An aspartate on a helix, flanked by a loop glutamine and a strand tyrosine, lay at the center of the site addressed on the KTSC domain-containing protein from Alteribacter. The binder was an 86-residue miniprotein. All structures and changes in binding described here were computational predictions, not experimental observations.

Target sequence: MEMEFVQINDQQVKSLAYDDMNQQLHVRYQNGEYLVYYGVKKADYVALQGTADTAGFIDSKIALDYRSERMN

Starting binder: NPPLTPRERRDAELRELYRELFARLAALRARVERRAAAAGGPSPADARLLAAIDELQGNMRVGVMNPSDESFERNRARLDELEREA

The two are predicted to dock like this:
């Protein structure tokens, strides 16, 4: 199943994709950075989709709870 | 699960300390944005501050991935500078 990136209206985040099978959150930033957060629970992804501040939610919740890697 | 090594424990501690830095950075951004909105848009100085805040947020995001005392202190010091300039 192909992972689909959803475009985000945010100053810092360009798009998100959630790989449900592997529990990986993919984040592409406006500055060109591409990060993957591992083991991200579906409930946290759902909460992220509902936030008014996507970059803030990632930095203040996701990044603190989950390991990550810069892909580029 | 095996217990955390000293390095892994310090990494977790630093990630928790980053919680405060991100909160401070968000508060700083909000203050500058409110000031800019009240003035009908950012002044050149506020525009530069907002760009520096964006840059610091990116540096902190990377710093939290592989935390170290050195990179944490560098980011904290930069935040202190921006708070003073605002």
């Amino acid at each position: 199943m192909e992972m689909e990136f959803v475009q985000i209206n945010d100053q810092q985040v360009k798009s998100l994709a959630y790989d449900d099978m592997n529990q990986q959150l993919h984040v592409r930033y406006q500055n060109g950075e591409y990060l993957v957060y591992y083991g991200v629970k579906k409930a946290d992804y759902v909460a992220l989709q509902g936030t008014a501040d996507t970059a803030g939610f990632i930095d203040s919740k996701i990044a603190l709870d989950y390991r990550s890697e810069r892909m580029n | 699960n095996p217990p955390l090594t000293p390095r892994e424990r310090r990494d977790a501690e630093l990630r928790e300390l980053y919680r405060e830095l991100f909160a401070r950075l968000a508060a700083l951004r909000a203050r500058v944005e409110r000031r800019a909105a009240a003035a009908g848009g950012p002044s050149p100085a506020d525009a530069r501050l907002l760009a520096a805040i964006d840059e610091l947020q990116g540096n902190m995001r990377v710093g939290v991935m592989n935390p170290s005392d050195e990179s944490f202190e560098r980011n904290r010091a930069r935040l202190d500078e921006l708070e003073r300039e605002a």

From the binder's second helix, Arg61 formed a salt bridge with that aspartate, Asp59, hydrogen-bonded to target Gln12 and Tyr29, and lay against Tyr29 and Leu35. Binder Gln57 hydrogen-bonded to target Gln12 and Asp59, while binder Met65 covered target Leu35, Glu69 and Arg70. From the first helix, Arg19 and Phe22 rested on target Leu64 and Asp59, respectively. Each trial mutated the best binder so far, termed the baseline, and was compared with it.

## Trial 1: Ala23Pro

Ala23Pro was disfavored by the calculation. Neither residue made steady contact with the target, but binder Arg61 lost its hydrogen bond to target Tyr29 and its contact with Leu35. Proline may have distorted the first helix, disturbing the interface indirectly.

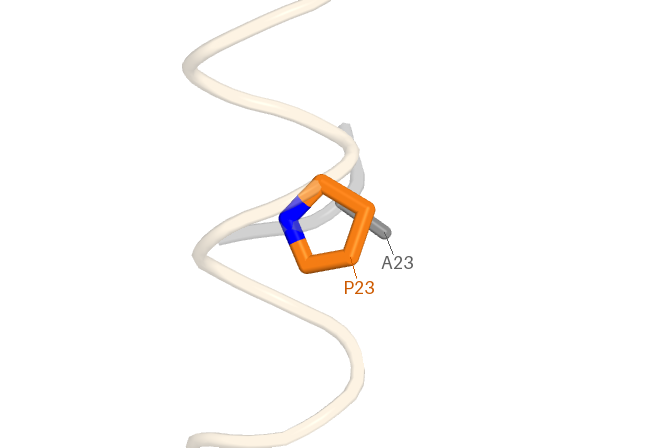
Ala23Pro, with the old side chain gray and the new one orange; no target residue, otherwise blue, is near enough to appear. Throughout, dashed lines are the polar contacts of just the one model drawn; the description keeps to bonds found in a majority of the models.

## Trial 2: Arg15Lys/Ala at 19

Predicted affinity increased with Arg15Lys/Arg19Ala, which became the baseline. In the first helix, Lys15 kept marginal contacts with target Ala63 and Leu64 and added one with Tyr66, while Ala19 only grazed Leu64, where arginine had packed. These contacts did not explain the gain, and neither mutation was tested alone.

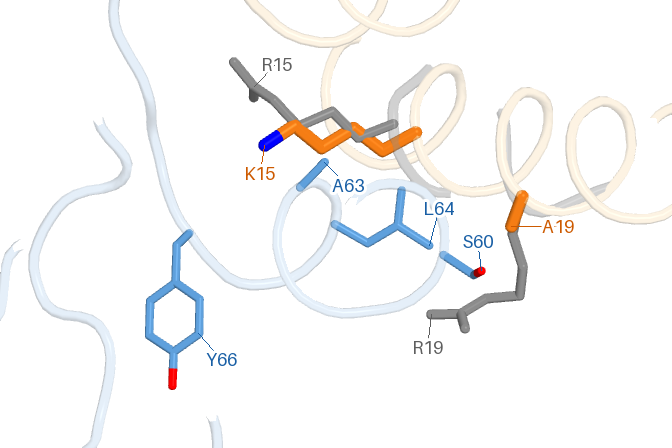
Arg15Lys/Arg19Ala beside target Ser60, Ala63, Leu64 and Tyr66.

## Trial 3: Ala26Phe

Ala26Phe was predicted to be advantageous and was carried forward. Where alanine had made no lasting contact, the ring reached from the first helix onto target Gly56 and Ser60, and binder Asp54 gained a hydrogen bond to target Gln12. Glycine, lacking a side chain, probably left a shallow surface suited to a flat ring.

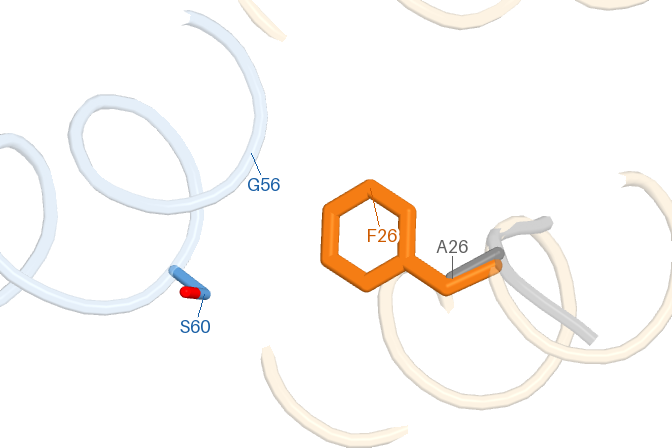
Ala26Phe with target Gly56 and Ser60.

## Trial 4: Phe22Tyr/Phe26Trp

With Phe22Tyr/Phe26Trp, predicted affinity decreased sharply. The two phenylalanines had covered target Gly56, Asp59 and Ser60, whereas the variant could not be placed reliably. The added hydroxyl, the larger indole or both may have fitted poorly against the target helix.

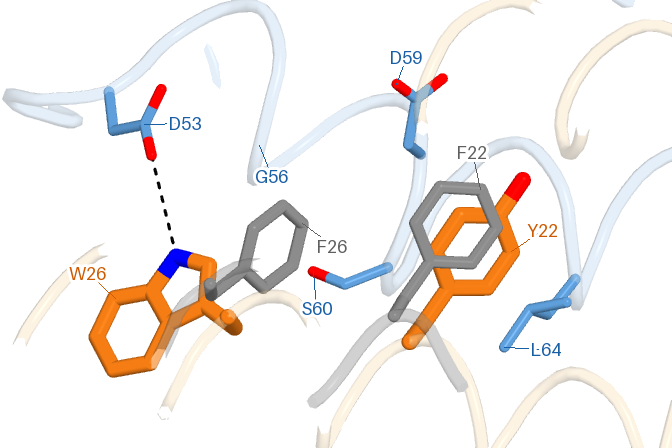
Phe22Tyr/Phe26Trp near target Asp53, Gly56, Asp59, Ser60 and Leu64.

## Trial 5: Gln57His

The calculation strongly disfavored Gln57His. Glutamine had linked target Gln12 and Asp59 through hydrogen bonds, and histidine yielded no dependable complex. Although it can also donate and accept hydrogen bonds, its rigid ring presumably could not reproduce the geometry of the amide.

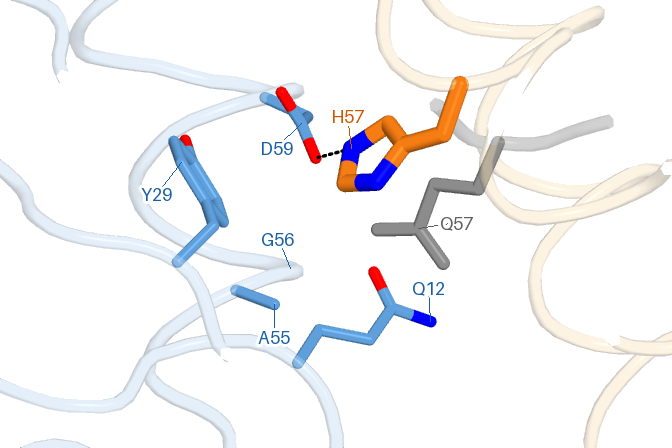
Gln57His among target Gln12, Tyr29, Ala55, Gly56 and Asp59.

## Trial 6: Arg61Tyr

Arg61Tyr was predicted to be severely damaging, and the binder's placement became uncertain. Arginine had paired with target Asp59 while hydrogen-bonding to Gln12 and Tyr29, a combination that a neutral phenol was unlikely to supply.

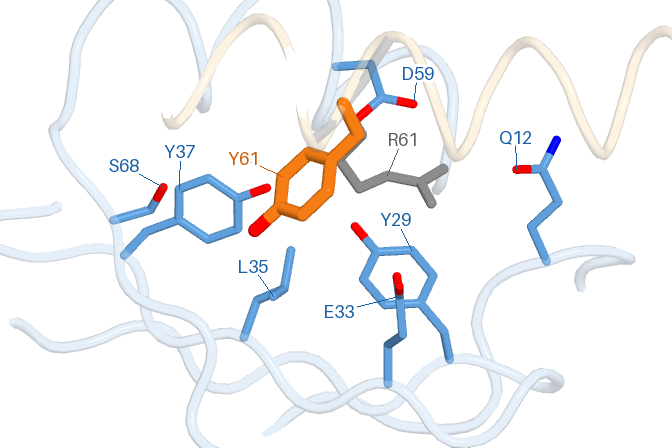
Arg61Tyr, superimposed on the baseline pose, with target Gln12, Tyr29, Leu35 and Asp59.

## Trial 7: Phe22Lys/Phe26Leu

Phe22Lys/Phe26Leu caused a large decrease in predicted affinity. Lysine could in principle have paired with target Asp59, and leucine remained hydrophobic, yet no convincing binding mode emerged. Lost aromatic packing on the target helix was a plausible cause, though it could not be assigned to either position.

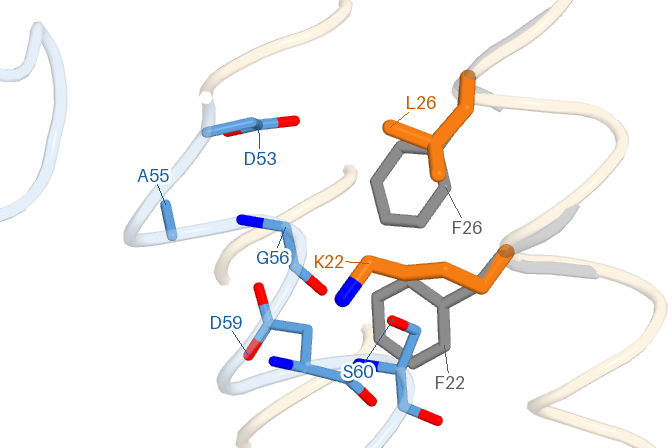
Phe22Lys/Phe26Leu, overlaid on the baseline pose, near target Gly56, Asp59 and Ser60.

## Trial 8: Leu17Arg/Phe22Asn

Leu17Arg/Phe22Asn was disfavored by the calculation. Binder position 17, in the first helix, had no stable target contact before or after. Asn22 exchanged packing against target Asp59 for a hydrogen bond to its backbone, and binder Arg61 also lost its packing on Asp59. One polar bond may not have repaid the lost surface contact.

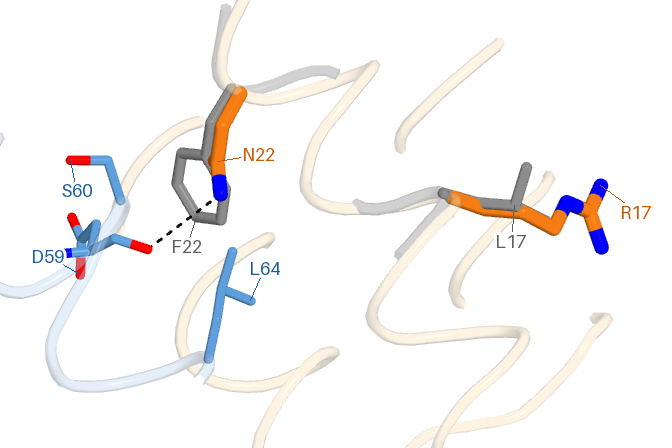
Leu17Arg/Phe22Asn with target Asp59, Ser60 and Leu64.

## Trial 9: Ala19Ser/Gln57Met

Predicted affinity decreased steeply for Ala19Ser/Gln57Met, which gave no trustworthy arrangement. Ala19 had merely brushed target Leu64, so the likelier cause was methionine's inability to replace the hydrogen bonds from Gln57 to target Gln12 and Asp59.

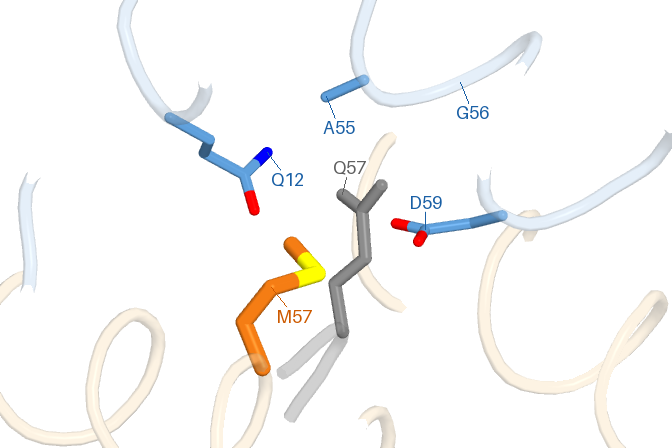
Gln57Met beside target Gln12, Ala55, Gly56 and Asp59.

## Trial 10: Phe26Gln

Phe26Gln was predicted to be damaging. Packing against target Gly56 and Ser60 gave way to glancing contacts with Asp53 and Gly56, and binder Asp54 lost its hydrogen bond to target Gln12. This reversed the contact gains of trial 3, supporting a preference for a nonpolar ring here.

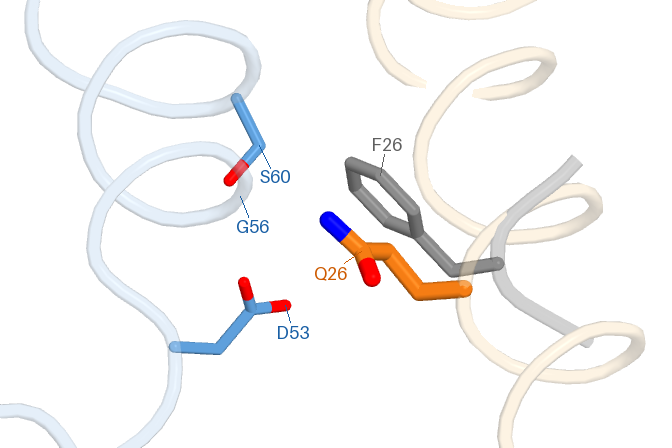
Phe26Gln with target Asp53, Gly56 and Ser60.

## Trial 11: Asp54Tyr

Asp54Tyr was predicted to be tolerated, with essentially no change, and was not retained. On the second helix, tyrosine gave up the hydrogen bond to target Gln12 but lay against both Gln11 and Gln12, while binder Arg29 gained a salt bridge to target Asp53. The gains and the loss may have cancelled.

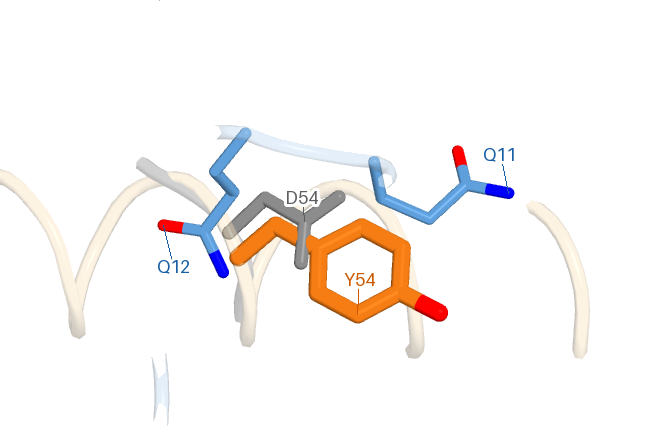
Asp54Tyr beside target Gln11 and Gln12.

## Trial 12: Phe22Tyr/Gln57Glu

Phe22Tyr/Gln57Glu was heavily disfavored by the calculation, which found no secure placement. Both original residues had contacted target Asp59. Glutamate would have faced that carboxylate with a like charge and no hydrogen-bond donor, although tyrosine, also present in trial 4, could have contributed.

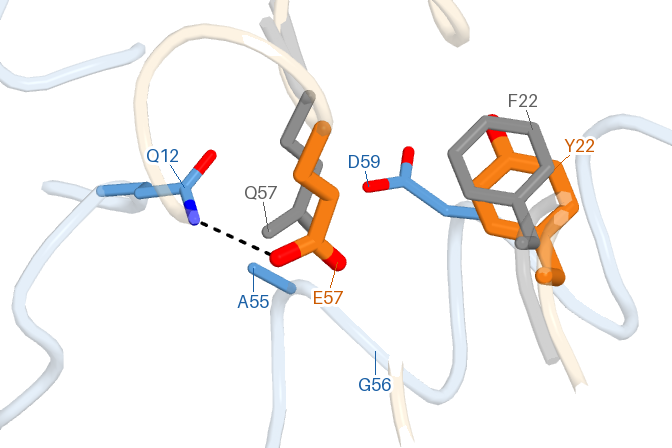
Phe22Tyr/Gln57Glu near target Gln12, Ala55, Gly56 and Asp59.

## Trial 13: Gln57Ala

Gln57Ala greatly decreased predicted affinity and left the complex poorly defined. Alanine added neither bulk nor charge, suggesting that losing the amide between target Gln12 and Asp59 was itself costly.

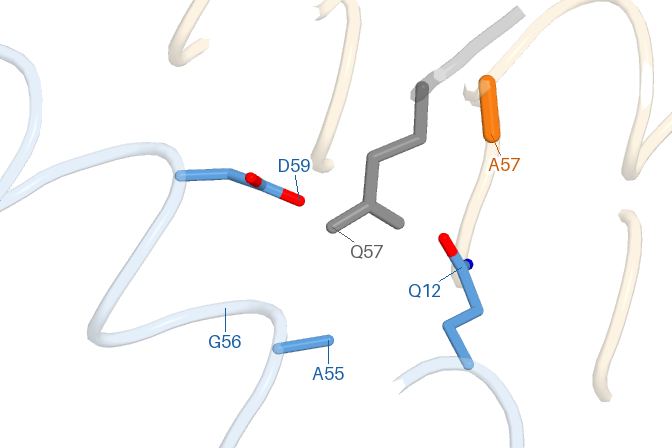
Gln57Ala with target Gln12, Ala55, Gly56 and Asp59.

## Trial 14: Arg29His/Met65Arg

The calculation disfavored Arg29His/Met65Arg. His29, in the first helix, lost arginine's faint contact with target Gln12, and binder Asp54 ceased to pack against that residue. Where Met65 had covered target Leu35, Glu69 and Arg70, Arg65 brought a positive charge close to Arg70. Repulsion there or loosening around Gln12 could have been responsible.

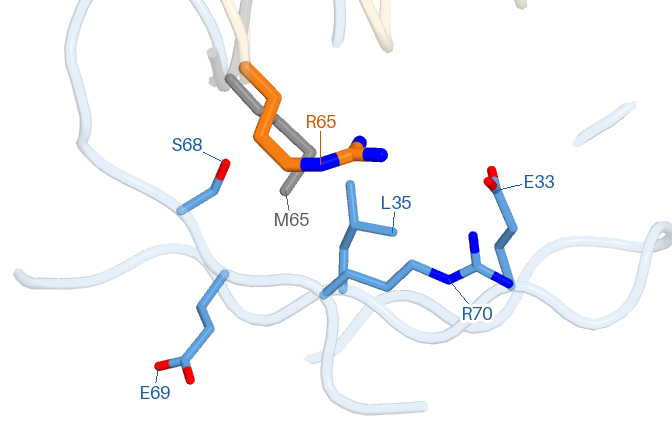
Met65Arg among target Glu33, Leu35, Ser68, Glu69 and Arg70.

## Trial 15: Arg61Glu

Arg61Glu was predicted to be highly damaging, and no reliable complex was obtained. Glutamate probably repelled target Asp59 and could not donate arginine's hydrogen bonds to Gln12 and Tyr29. Together with Arg61Tyr, this pointed to a need for a positively charged donor.

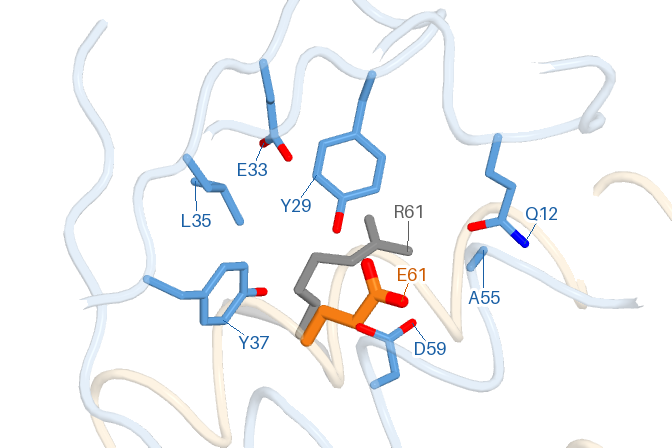
Arg61Glu, placed on the baseline pose, with target Gln12, Tyr29, Leu35 and Asp59.

## Trial 16: Asp54Pro/Met65Arg

Asp54Pro/Met65Arg produced a large increase in predicted affinity, and both mutations entered the baseline. Pro54 lost the hydrogen bond to target Gln12 but nestled against Gln11 and Gln12, and binder Arg29 formed a salt bridge with target Asp53. Arg65 only skimmed target Leu35, Ser68 and Arg70, in place of methionine's closer packing.

Since Met65Arg had belonged to a disfavored pair, proline was the more plausible contributor, perhaps through its rigidity, but it was never tested alone. Tyr54 had made similar contacts without benefit, so contacts did not account for the size of the gain.

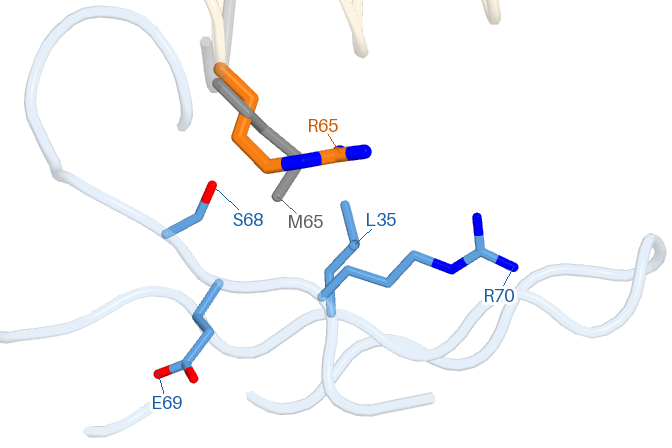
Met65Arg beside target Leu35, Ser68, Glu69 and Arg70.

## Trial 17: Pro67Leu

Pro67Leu was favored by the calculation and was kept. This binder loop position made no persistent target contact in either form, but binder Phe22 gained packing against target Ser60. Releasing the proline constraint may have let the helices settle differently.

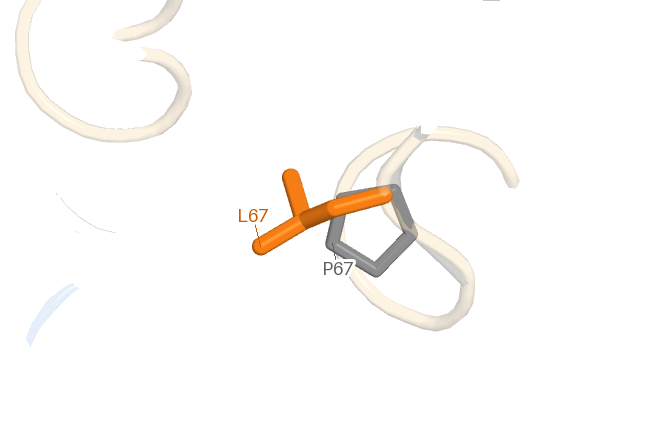
Pro67Leu, with no target residue near enough to be shown.

## Trial 18: Ala19Arg/Gln57Lys

For Ala19Arg/Gln57Lys, predicted affinity decreased sharply. New salt bridges joined binder Arg19, Lys57 and Arg65 to target Asp65, Asp53 and Glu33, respectively, and binder Arg19 and Lys15 packed against target Leu64. However, position 57 lost its hydrogen bonds to target Gln12 and Asp59, binder Pro54 its packing on Gln11 and Gln12, and binder Arg61 its bond to Gln12. Peripheral charge pairs apparently could not replace the central network.

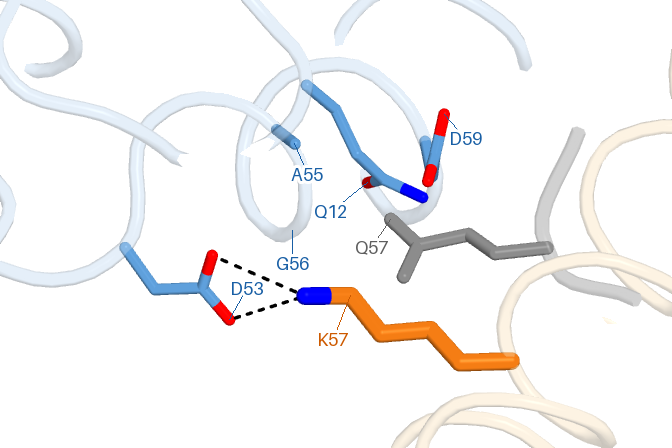
Gln57Lys with target Gln12, Asp53, Ala55, Gly56 and Asp59.

## The resulting design

The best design carried Arg15Lys/Arg19Ala/Ala26Phe/Asp54Pro/Met65Arg/Pro67Leu. It was strongly favored by the calculation over the starting binder, and its interface was confidently predicted.

Final binder: NPPLTPRERRDAELKELYAELFARLFALRARVERRAAAAGGPSPADARLLAAIPELQGNMRVGVRNLSDESFERNRARLDELEREA

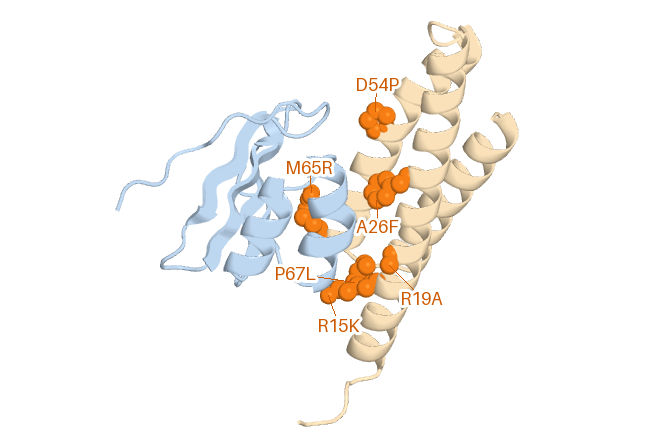
The final complex, with the target pale blue, the binder pale orange and side chains differing from the start as orange spheres.

Above all, the predictions favored a polar core on the binder's second helix: glutamine at 57, bridging target Gln12 and Asp59, and arginine at 61, engaging both of those as well as Tyr29 and Leu35. Beside it, they favored phenylalanines at binder positions 22 and 26, covering target Gly56, Asp59 and Ser60.

At the rim, binder Pro54 met target Gln11 and Gln12, binder Arg29 paired with target Asp53, and binder Val64 rested on target Ala63 and Leu64. Binder Arg65 lay against target Leu35 in the final model. The separate value of these contacts was not established, whereas leucine at binder position 67 was favored on its own, without steady contact.

The calculations argued against replacing binder Gln57 or Arg61, even where new salt bridges formed, against proline at position 23 within the first helix, and against glutamine at 26. Every other variant that altered either phenylalanine was also disfavored, although each carried two mutations.